# Mutating a minibinder against GldH

A tryptophan on a β-strand lay at the centre of the site studied here on GldH, a gliding motility lipoprotein from Bacteroidota. All structures and effects below were computed by a prediction model, and real binding may differ.

Target sequence: MVPKKHRLVSFLMGGVFLIISSCNAPSSSQVQTTLPGAIWEQSNILNMTFTVPDTNARYDACLDLRLTKGYAHSYLSISLIRPEKRDTLWLSLAGQEPISSGVFTDYRFALDTTGFSANAPLHTWHLSHNMPEQTLSGIAMVGLLIKKHGHGER

Starting 68-residue minibinder: SVEDEVVAFLKFLYGDRVDDKQKSFEPYRSEEGLARIKATVSMKSGSKLHAEVEVSNGVIKLLDDVEQ

Backbone model:
């Protein structure tokens, strides 16, 4: 991977994002979709494809959101479509402890408390928002973090 | 409160059809120990909306909903 030529050291937004991903000690997979201009059209169904290393294990999934300071709501409602189940979720922002990073605020939500069983090495999940507006402003990135359930070494 | 957010979620899903003059909440745990709520809210039509949700760390997941 090569940084943009304009700033080999400009750097930090991408680098911090990547560093967070590579600092996970347990076996994990991460996928992220950047939303240009922080615009998420309701018709834009995000196809989140990830791999898992052990197809006979259970995994936890976390949803990552990167918001700009202009996001207008105290919540985000999404549809999460997986091969064998469809979930409508309400993600409360008001009660969470986000991480601020410059102009962004980052949230992480655990999607299933008991995890899910992997049956294949490759998975594609679909996400869309259910907010009242067709064009949702203020979400710069949507991501998934997939990590082995119940801890790797212990 | 979690109950207030559940009502907000149901109003989000069902819009102005929710009357919420009468509402009740029955918390319980699944067999796996997951926190859940059976919610009942009144509708403007006179019917009741029965919803079941699972709640964890700022996430409310809709498990079932039926209007009777």
């Amino acid at each position: 991977m090569v940084p943009k030529k304009h700033r080999l050291v400009s750097f930090l937004m991408g680098g911090v994002f990547l560093i967070i991903s590579s600092c996970n000690a347990p076996s994990s997979s991460q996928v992220q979709t950047t939303l240009p201009g922080a615009i998420w059209e309701q018709s834009n169904i995000l196809n989140m494809t990830f791999t898992v290393p052990d197809t006979n294990a259970r995994y936890d999934a976390c949803l990552d959101l990167r918001l700009t300071k202009g996001y207008a709501h105290s919540y985000l409602s999404i549809s999460l479509i997986r091969p064998e189940k469809r979930d409508t979720l309400w993600l409360s922002l008001a009660g969470q402890e986000p991480i601020s990073s410059g102009v962004f605020t980052d949230y992480r939500f655990a999607l299933d408390t008991t995890g899910f069983s992997a049956n294949a090495p490759l998975h594609t999940w679909h996400l869309s928002h259910n907010m009242p507006e067709q064009t949702l402003s203020g979400i710069a990135m949507v991501g998934l973090l997939i990590k082995k359930h119940g801890h790797g070494e212990r | 409160s979690v109950e207030d957010e559940v009502v907000a979620f149901l109003k989000f899903l069902y819009g102005d059809r929710v009357d919420d003059k009468q509402k009740s909440f029955e918390p319980y745990r699944s067999e796996e120990g997951l926190a859940r709520i059976k919610a009942t809210v009144s509708m403007k039509s006179g019917s009741k909306l029965h919803a079941e949700v699972e709640v964890s760390n700022g996430v409310i997941k809709l498990l079932d909903d039926v209007e009777q």

The binder paired with that strand through backbone hydrogen bonds, from its Gly58, Ile60 and Leu62 to target Ser92, Trp90 and Thr88, respectively. Its first helix laid Ala8, Phe9 and Phe12 against target Trp90. Each mutant was made from, and compared with, the baseline: the best binder design up to that point.

## p.Phe9Lys + p.Ile60Glu

Binder Phe9 rested on target Thr88 and Trp90, and Ile60, in the binder's fourth strand, touched the same tryptophan. Making both charged was predicted to weaken binding greatly. The binder could not be placed reliably, probably because the indole ring had lost nonpolar partners.

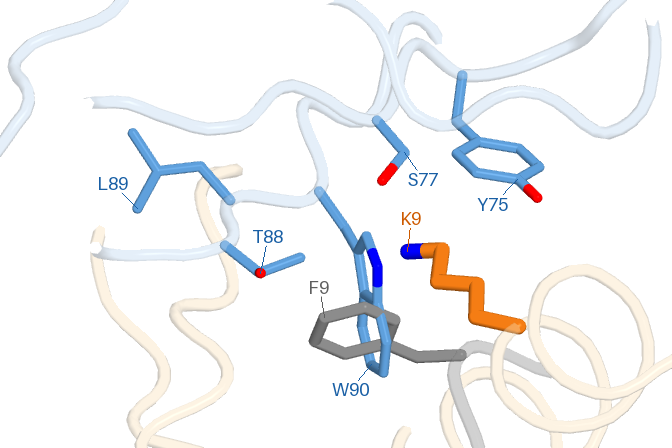
The p.Phe9Lys site, with the old side chain gray, the new one orange, and target Tyr75, Ser77, Thr88, Leu89 and Trp90 blue. Only one of the repeated predictions is pictured each time, with dashes for its possible hydrogen bonds; the discussion ignores those that don't recur across predictions.

## p.Phe9Asn + p.Asn57Leu

Phe9 was replaced alongside loop residue Asn57, which grazed target Gln96 and Phe109. Predicted affinity decreased sharply. Asn9 reached target Trp90 but not Thr88, and Leu57 added no contacts. Binder Val59 gained target Leu89, while binder Leu34 lost target Thr114. The missing ring was the likelier cause.

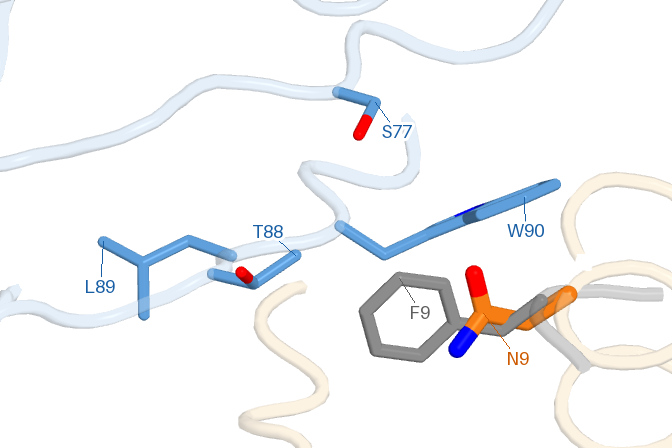
p.Phe9Asn beside target Ser77, Thr88, Leu89 and Trp90.

## p.Leu34Asn + p.Asn57Gly

Leu34, in the binder's second strand, leaned on target Thr114, while Asn57 skimmed target Gln96 and Phe109. The calculation favored this pair, which became the baseline. Asn34 hydrogen-bonded to target Thr113 and Thr114, and binder Glu5 gained a bond to target Trp90. An amide plausibly suited the threonine hydroxyls, although Gly57, still at the fringe, may have relaxed the loop.

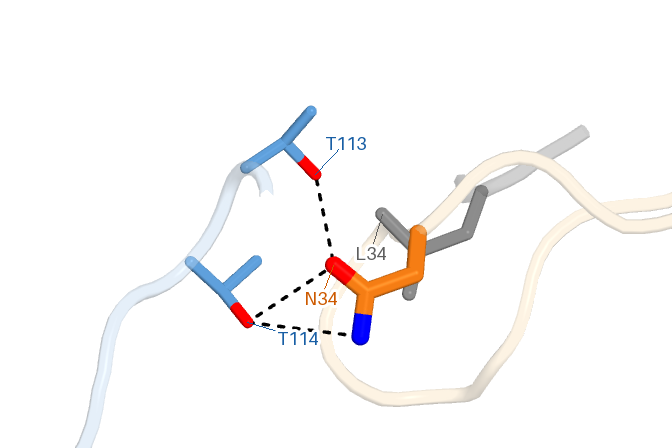
p.Leu34Asn with target Thr113 and Thr114.

## p.Glu5Thr + p.Gly58Met

From the first helix, binder Glu5 hydrogen-bonded to target Trp90 and Ser92; Gly58 bonded to that serine's backbone. These mutations were expected to hurt badly. Met58 kept the backbone bond and contacted target Ser92, Gln96 and Phe109, but Thr5 hardly reached target Trp90, and binder Ile60 lost its packing there. The losses around the tryptophan apparently outweighed the gains.

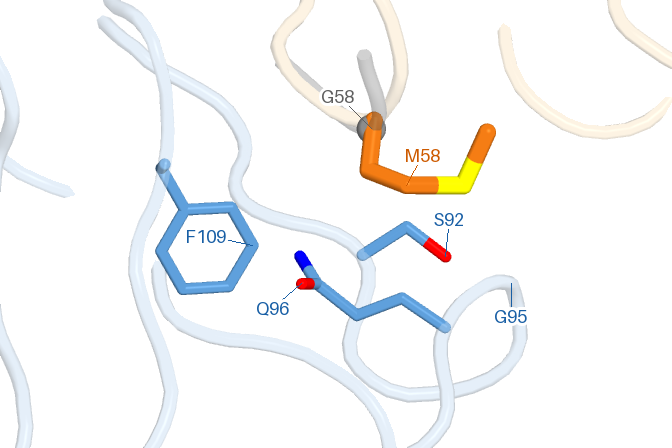
p.Gly58Met among target Ser92, Gly95, Gln96 and Phe109.

## p.Ser56Asp + p.Val59Asn

Ser56, in the binder's third strand, brushed target Ala110, Asp112 and Thr113; Val59, in the fourth, sat against target Leu91 and Phe109. The combination was predicted to be strongly deleterious, and no dependable complex emerged. A polar amide on a hydrophobic patch, or repulsion from target Asp112, could have been responsible.

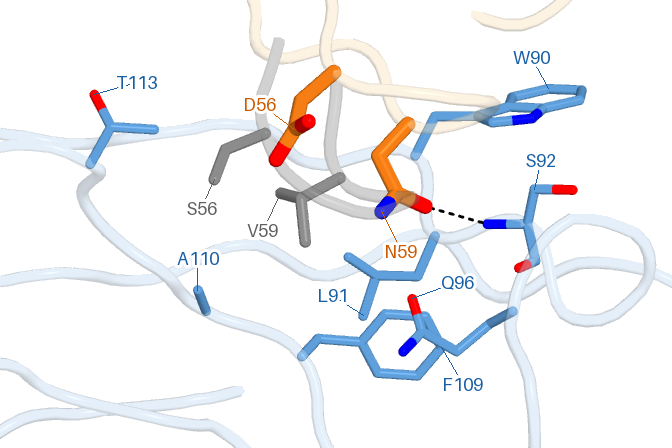
p.Ser56Asp + p.Val59Asn with target Trp90, Leu91, Ser92, Gln96, Phe109, Ala110 and Thr113.

## p.Glu32Arg + p.Gly57Asp

Both loop residues made only glancing contact, Glu32 with target Thr114 and Gly57 with target Gln96 and Phe109. Predicted affinity increased, and both mutations were carried forward. Arg32 settled against target Thr114, and the Asp57 backbone bonded to target Gln96. Either gain might have offset the like charges now close together: binder Arg32 with target Arg58, and binder Glu54 with target Asp112.

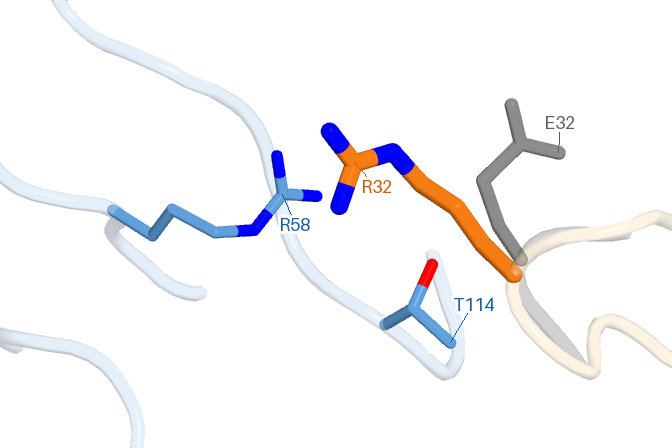
p.Glu32Arg near target Arg58 and Thr114.

## p.Glu5His + p.Ala35Trp

Glu5 bonded to target Trp90 and Ser92, whereas Ala35, in the second strand, had no consistent target partner. The calculation strongly disfavored this mutant. His5 merely grazed target Ser92, and Trp35 found no steady contact. The lost hydrogen bonds offered one explanation, though the bulky Trp35 might also have disturbed the fold.

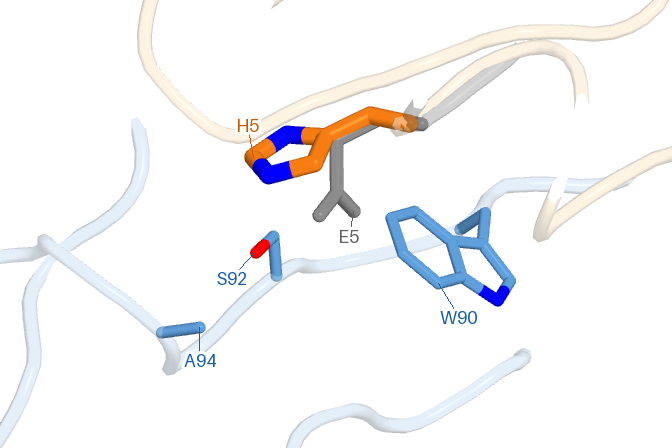
p.Glu5His beside target Trp90, Ser92 and Ala94.

## p.Phe9Thr

Here Phe9, which covered target Thr88 and Trp90, was changed alone. Threonine was predicted to weaken binding severely. The binder's position became uncertain, suggesting that a short polar side chain could not replace the ring.

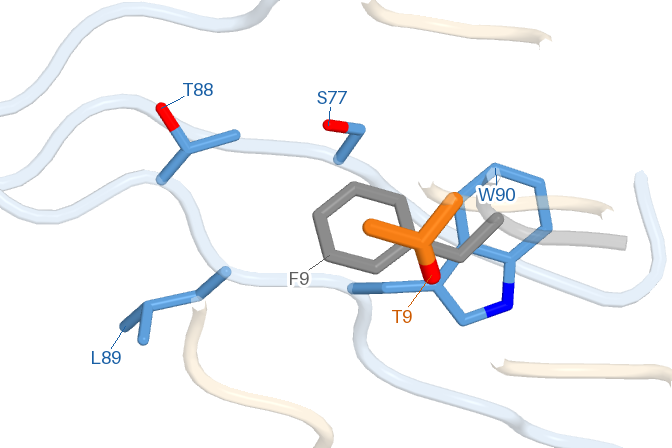
p.Phe9Thr with target Ser77, Thr88, Leu89 and Trp90.

## p.Phe9Ser

The same ring over target Thr88 and Trp90 gave way to serine. A large decrease in predicted affinity followed. Ser9 still touched the tryptophan but missed the threonine, presumably being too small to span both.

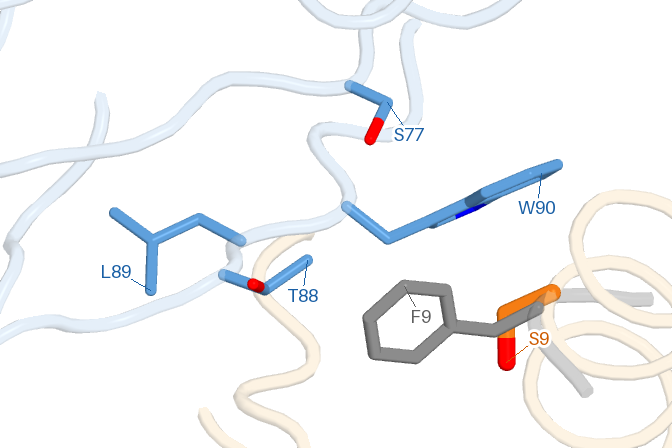
p.Phe9Ser facing target Ser77, Thr88, Leu89 and Trp90.

## p.Asp57Gln

Binder Asp57 bonded through its backbone to target Gln96. Glutamine was predicted to be neutral, so the baseline stood. That bond disappeared, as did the salt bridge from binder Lys61 to target Asp112, which suggested that neither was decisive.

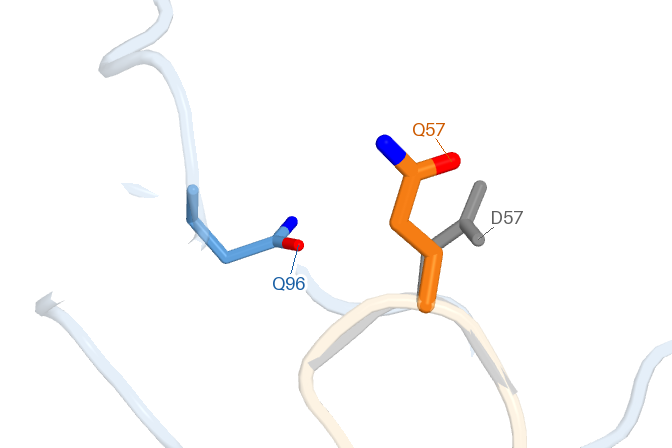
p.Asp57Gln next to target Gln96.

## p.Gly58Ser + p.Lys61Leu

The Gly58 backbone bonded to target Ser92 and Gln96. Lys61, in the fourth strand, lay on target Asp87 and Leu89 and paired with Asp112, near the target's positive Arg82 and Lys85. Together the mutations were expected to hurt. Ser58 gained packing on target Ser92 and Phe109 and bonded to the Gly95 backbone instead of Gln96; Leu61 kept its packing without the salt bridge. Since that bridge had seemed dispensable, losing glycine's flexibility may have contributed.

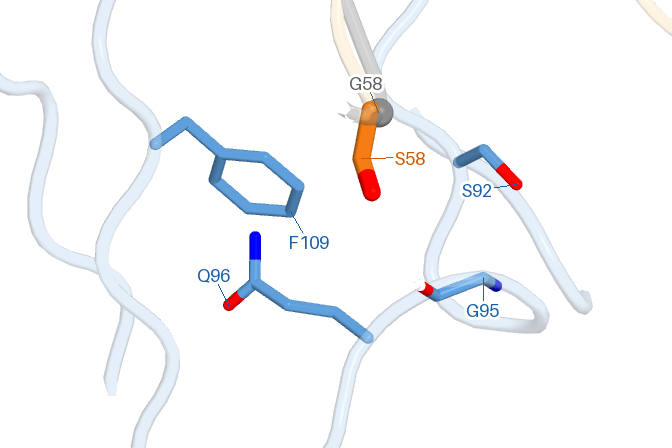
p.Gly58Ser among target Ser92, Gly95, Gln96 and Phe109.

## p.Phe12His + p.Asn34Val

Binder Phe12 nestled among target Tyr75, Ser77, Trp90, Asn130 and Met131, while Asn34 bonded to target Thr113 and Thr114. Predicted affinity was essentially unchanged, and neither mutation was kept. His12 retained most of the packing and hydrogen-bonded to target Tyr75 and the Asn130 backbone. Val34 only rested on target Thr113, and binder Arg32 left target Thr114. Gains and losses may have cancelled.

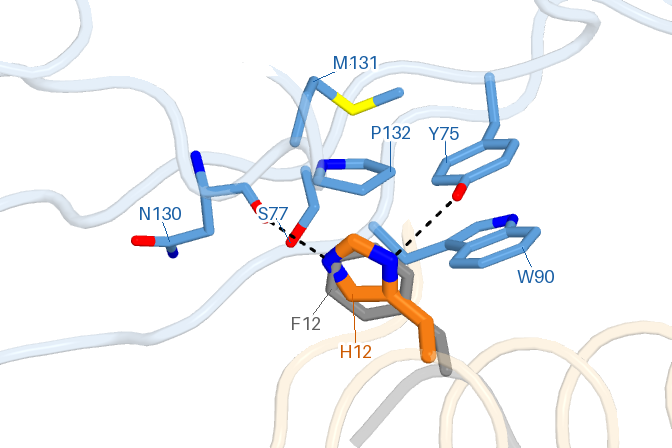
p.Phe12His with target Tyr75, Ser77, Trp90, Asn130, Met131 and Pro132.

## p.Phe9Ile

Another hydrophobic residue replaced Phe9 opposite target Thr88 and Trp90. It was predicted to be highly deleterious. Ile9 missed target Thr88, and binder Phe12 lost target Tyr75, Ser77 and Trp90, although binder Glu5 gained packing on the tryptophan. Size and shape seemed to matter beyond hydrophobicity.

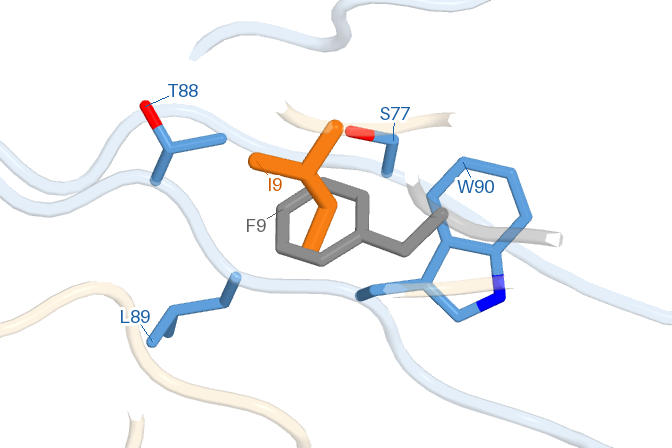
p.Phe9Ile beside target Ser77, Thr88, Leu89 and Trp90.

## p.Val59Leu

Binder Val59 contacted target Leu91 and Phe109. Leucine was expected neither to help nor to hurt, and valine stayed. The longer side chain also reached target Leu89 and Leu111, so the patch appeared to accept extra bulk without rewarding it.

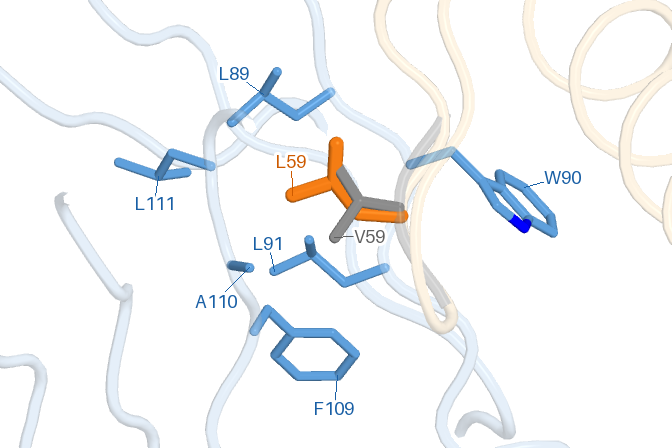
p.Val59Leu among target Leu89, Trp90, Leu91, Phe109, Ala110 and Leu111.

## p.Glu5Lys + p.Lys61Phe

Glu5 bonded to target Trp90 and Ser92, and Lys61 met target Asp87, Leu89 and Asp112. The pair was heavily disfavored by the calculation, which found no convincing arrangement. Lysine cannot accept hydrogen bonds as glutamate does, a plausible cause that could not be separated from the effect of Phe61.

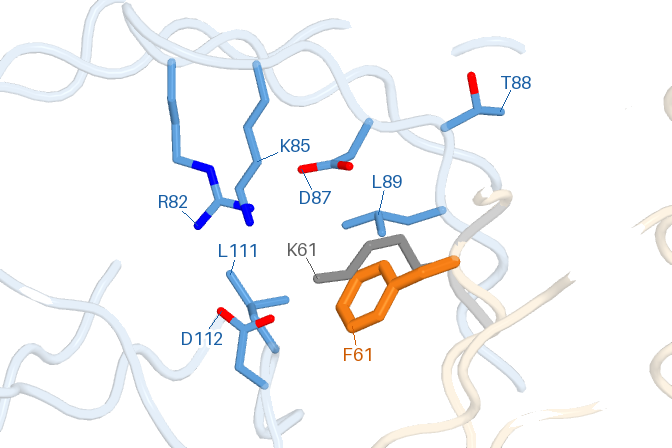
p.Lys61Phe laid onto the baseline's pose, with target Arg82, Lys85, Asp87, Leu89 and Asp112.

## p.Phe9Ser + p.Leu62Asn

Both binder residues met target Thr88, Phe9 through its ring and Leu62 through its backbone. Predicted affinity decreased steeply, and the docking was unresolved. The serine had already been costly alone, leaving the role of Asn62 unknown.

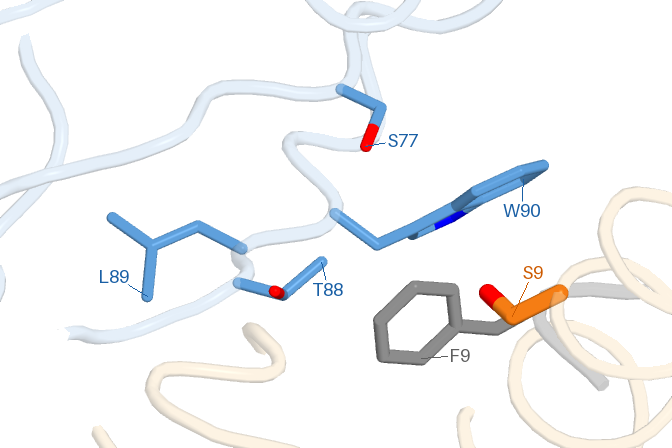
p.Phe9Ser laid onto the baseline's pose, with target Ser77, Thr88, Leu89 and Trp90.

## p.Gly58Val + p.Val59Asn

Gly58 bonded to target Ser92 and Gln96, and Val59 lay against target Leu91 and Phe109. Replacing both was predicted to weaken binding drastically. No trustworthy complex was available to inspect, but valine may have strained the loop while asparagine removed nonpolar contact.

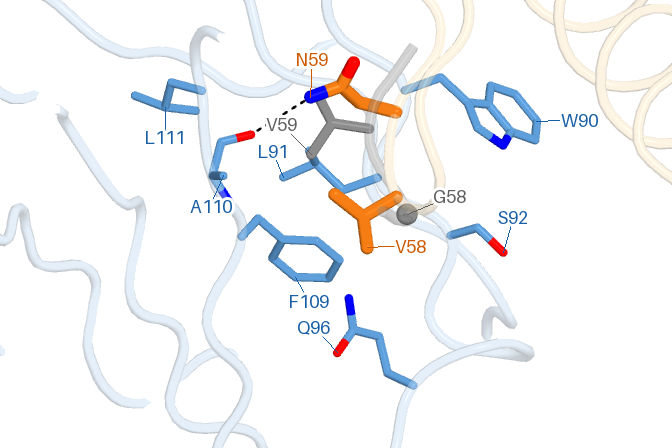
p.Gly58Val + p.Val59Asn with target Trp90, Leu91, Ser92, Gln96, Phe109, Ala110 and Leu111.

## p.Phe12Asn

The Phe12 ring touched target Tyr75, Ser77, Trp90, Asn130 and Met131. Asparagine was predicted to be beneficial and joined the baseline. It traded that packing for hydrogen bonds to target Tyr75 and the Asn130 backbone. Binder Phe9 gained target Leu89, and binder Leu13 and Leu62 closed onto target Thr88. The like-charge pairings of binder Arg32 and Glu54 vanished, though Asn34 lost its bond to target Thr114. Because His12 had bonded to the same partners, asparagine's smaller size may have added a closer fit.

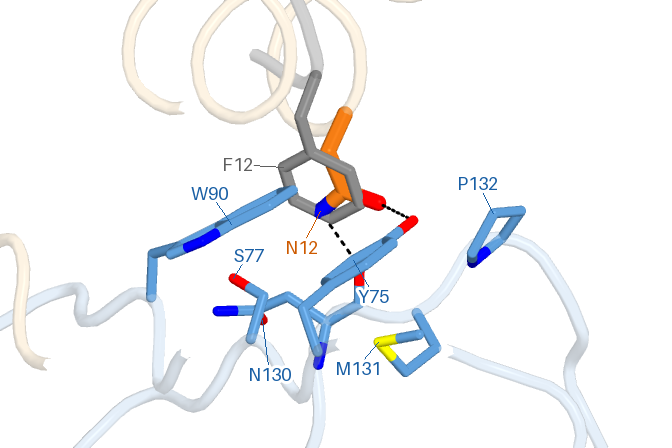
p.Phe12Asn with target Tyr75, Ser77, Trp90, Asn130, Met131 and Pro132.

## The resulting design

The best design carried p.Phe12Asn + p.Glu32Arg + p.Leu34Asn + p.Asn57Asp. Its interface was modelled with confidence, and its predicted affinity was far above that of the starting binder.

Final sequence: SVEDEVVAFLKNLYGDRVDDKQKSFEPYRSERGNARIKATVSMKSGSKLHAEVEVSDGVIKLLDDVEQ

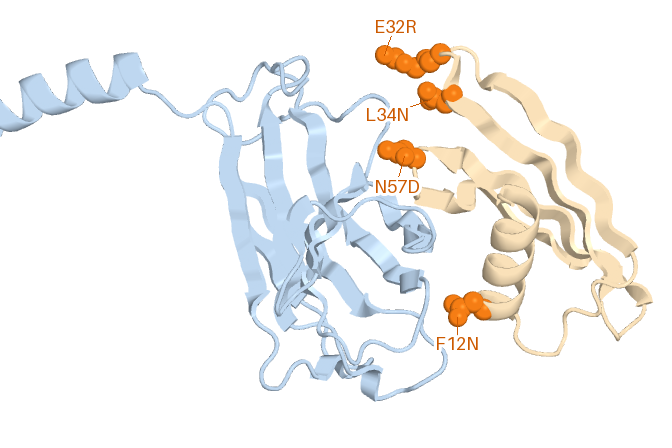
The whole final complex, with the target pale blue, the binder pale orange and side chains that differ from the start as orange spheres.

## What GldH wanted from a binder

The predictions favored backbone pairing of binder Gly58, Ile60 and Leu62 along the target strand, with binder Glu5, Ala8, Phe9 and Ile60 surrounding target Trp90. Phenylalanine at binder position 9 was the clearest preference, and position 59 accepted either valine or leucine. Around this core, the calculation favored small amides: binder Asn12 facing target Tyr75 and Asn130, and binder Asn34 facing target Thr113. Only Asn12 was isolated as a gain; Asn34, Arg32 and Asp57 arrived in double mutants.

The changes to avoid, by these predictions, were smaller or aliphatic residues at position 9. Paired mutations also argued, less certainly, against replacing Glu5, Gly58 or Lys61, and against putting polar or charged side chains at positions 59 and 60.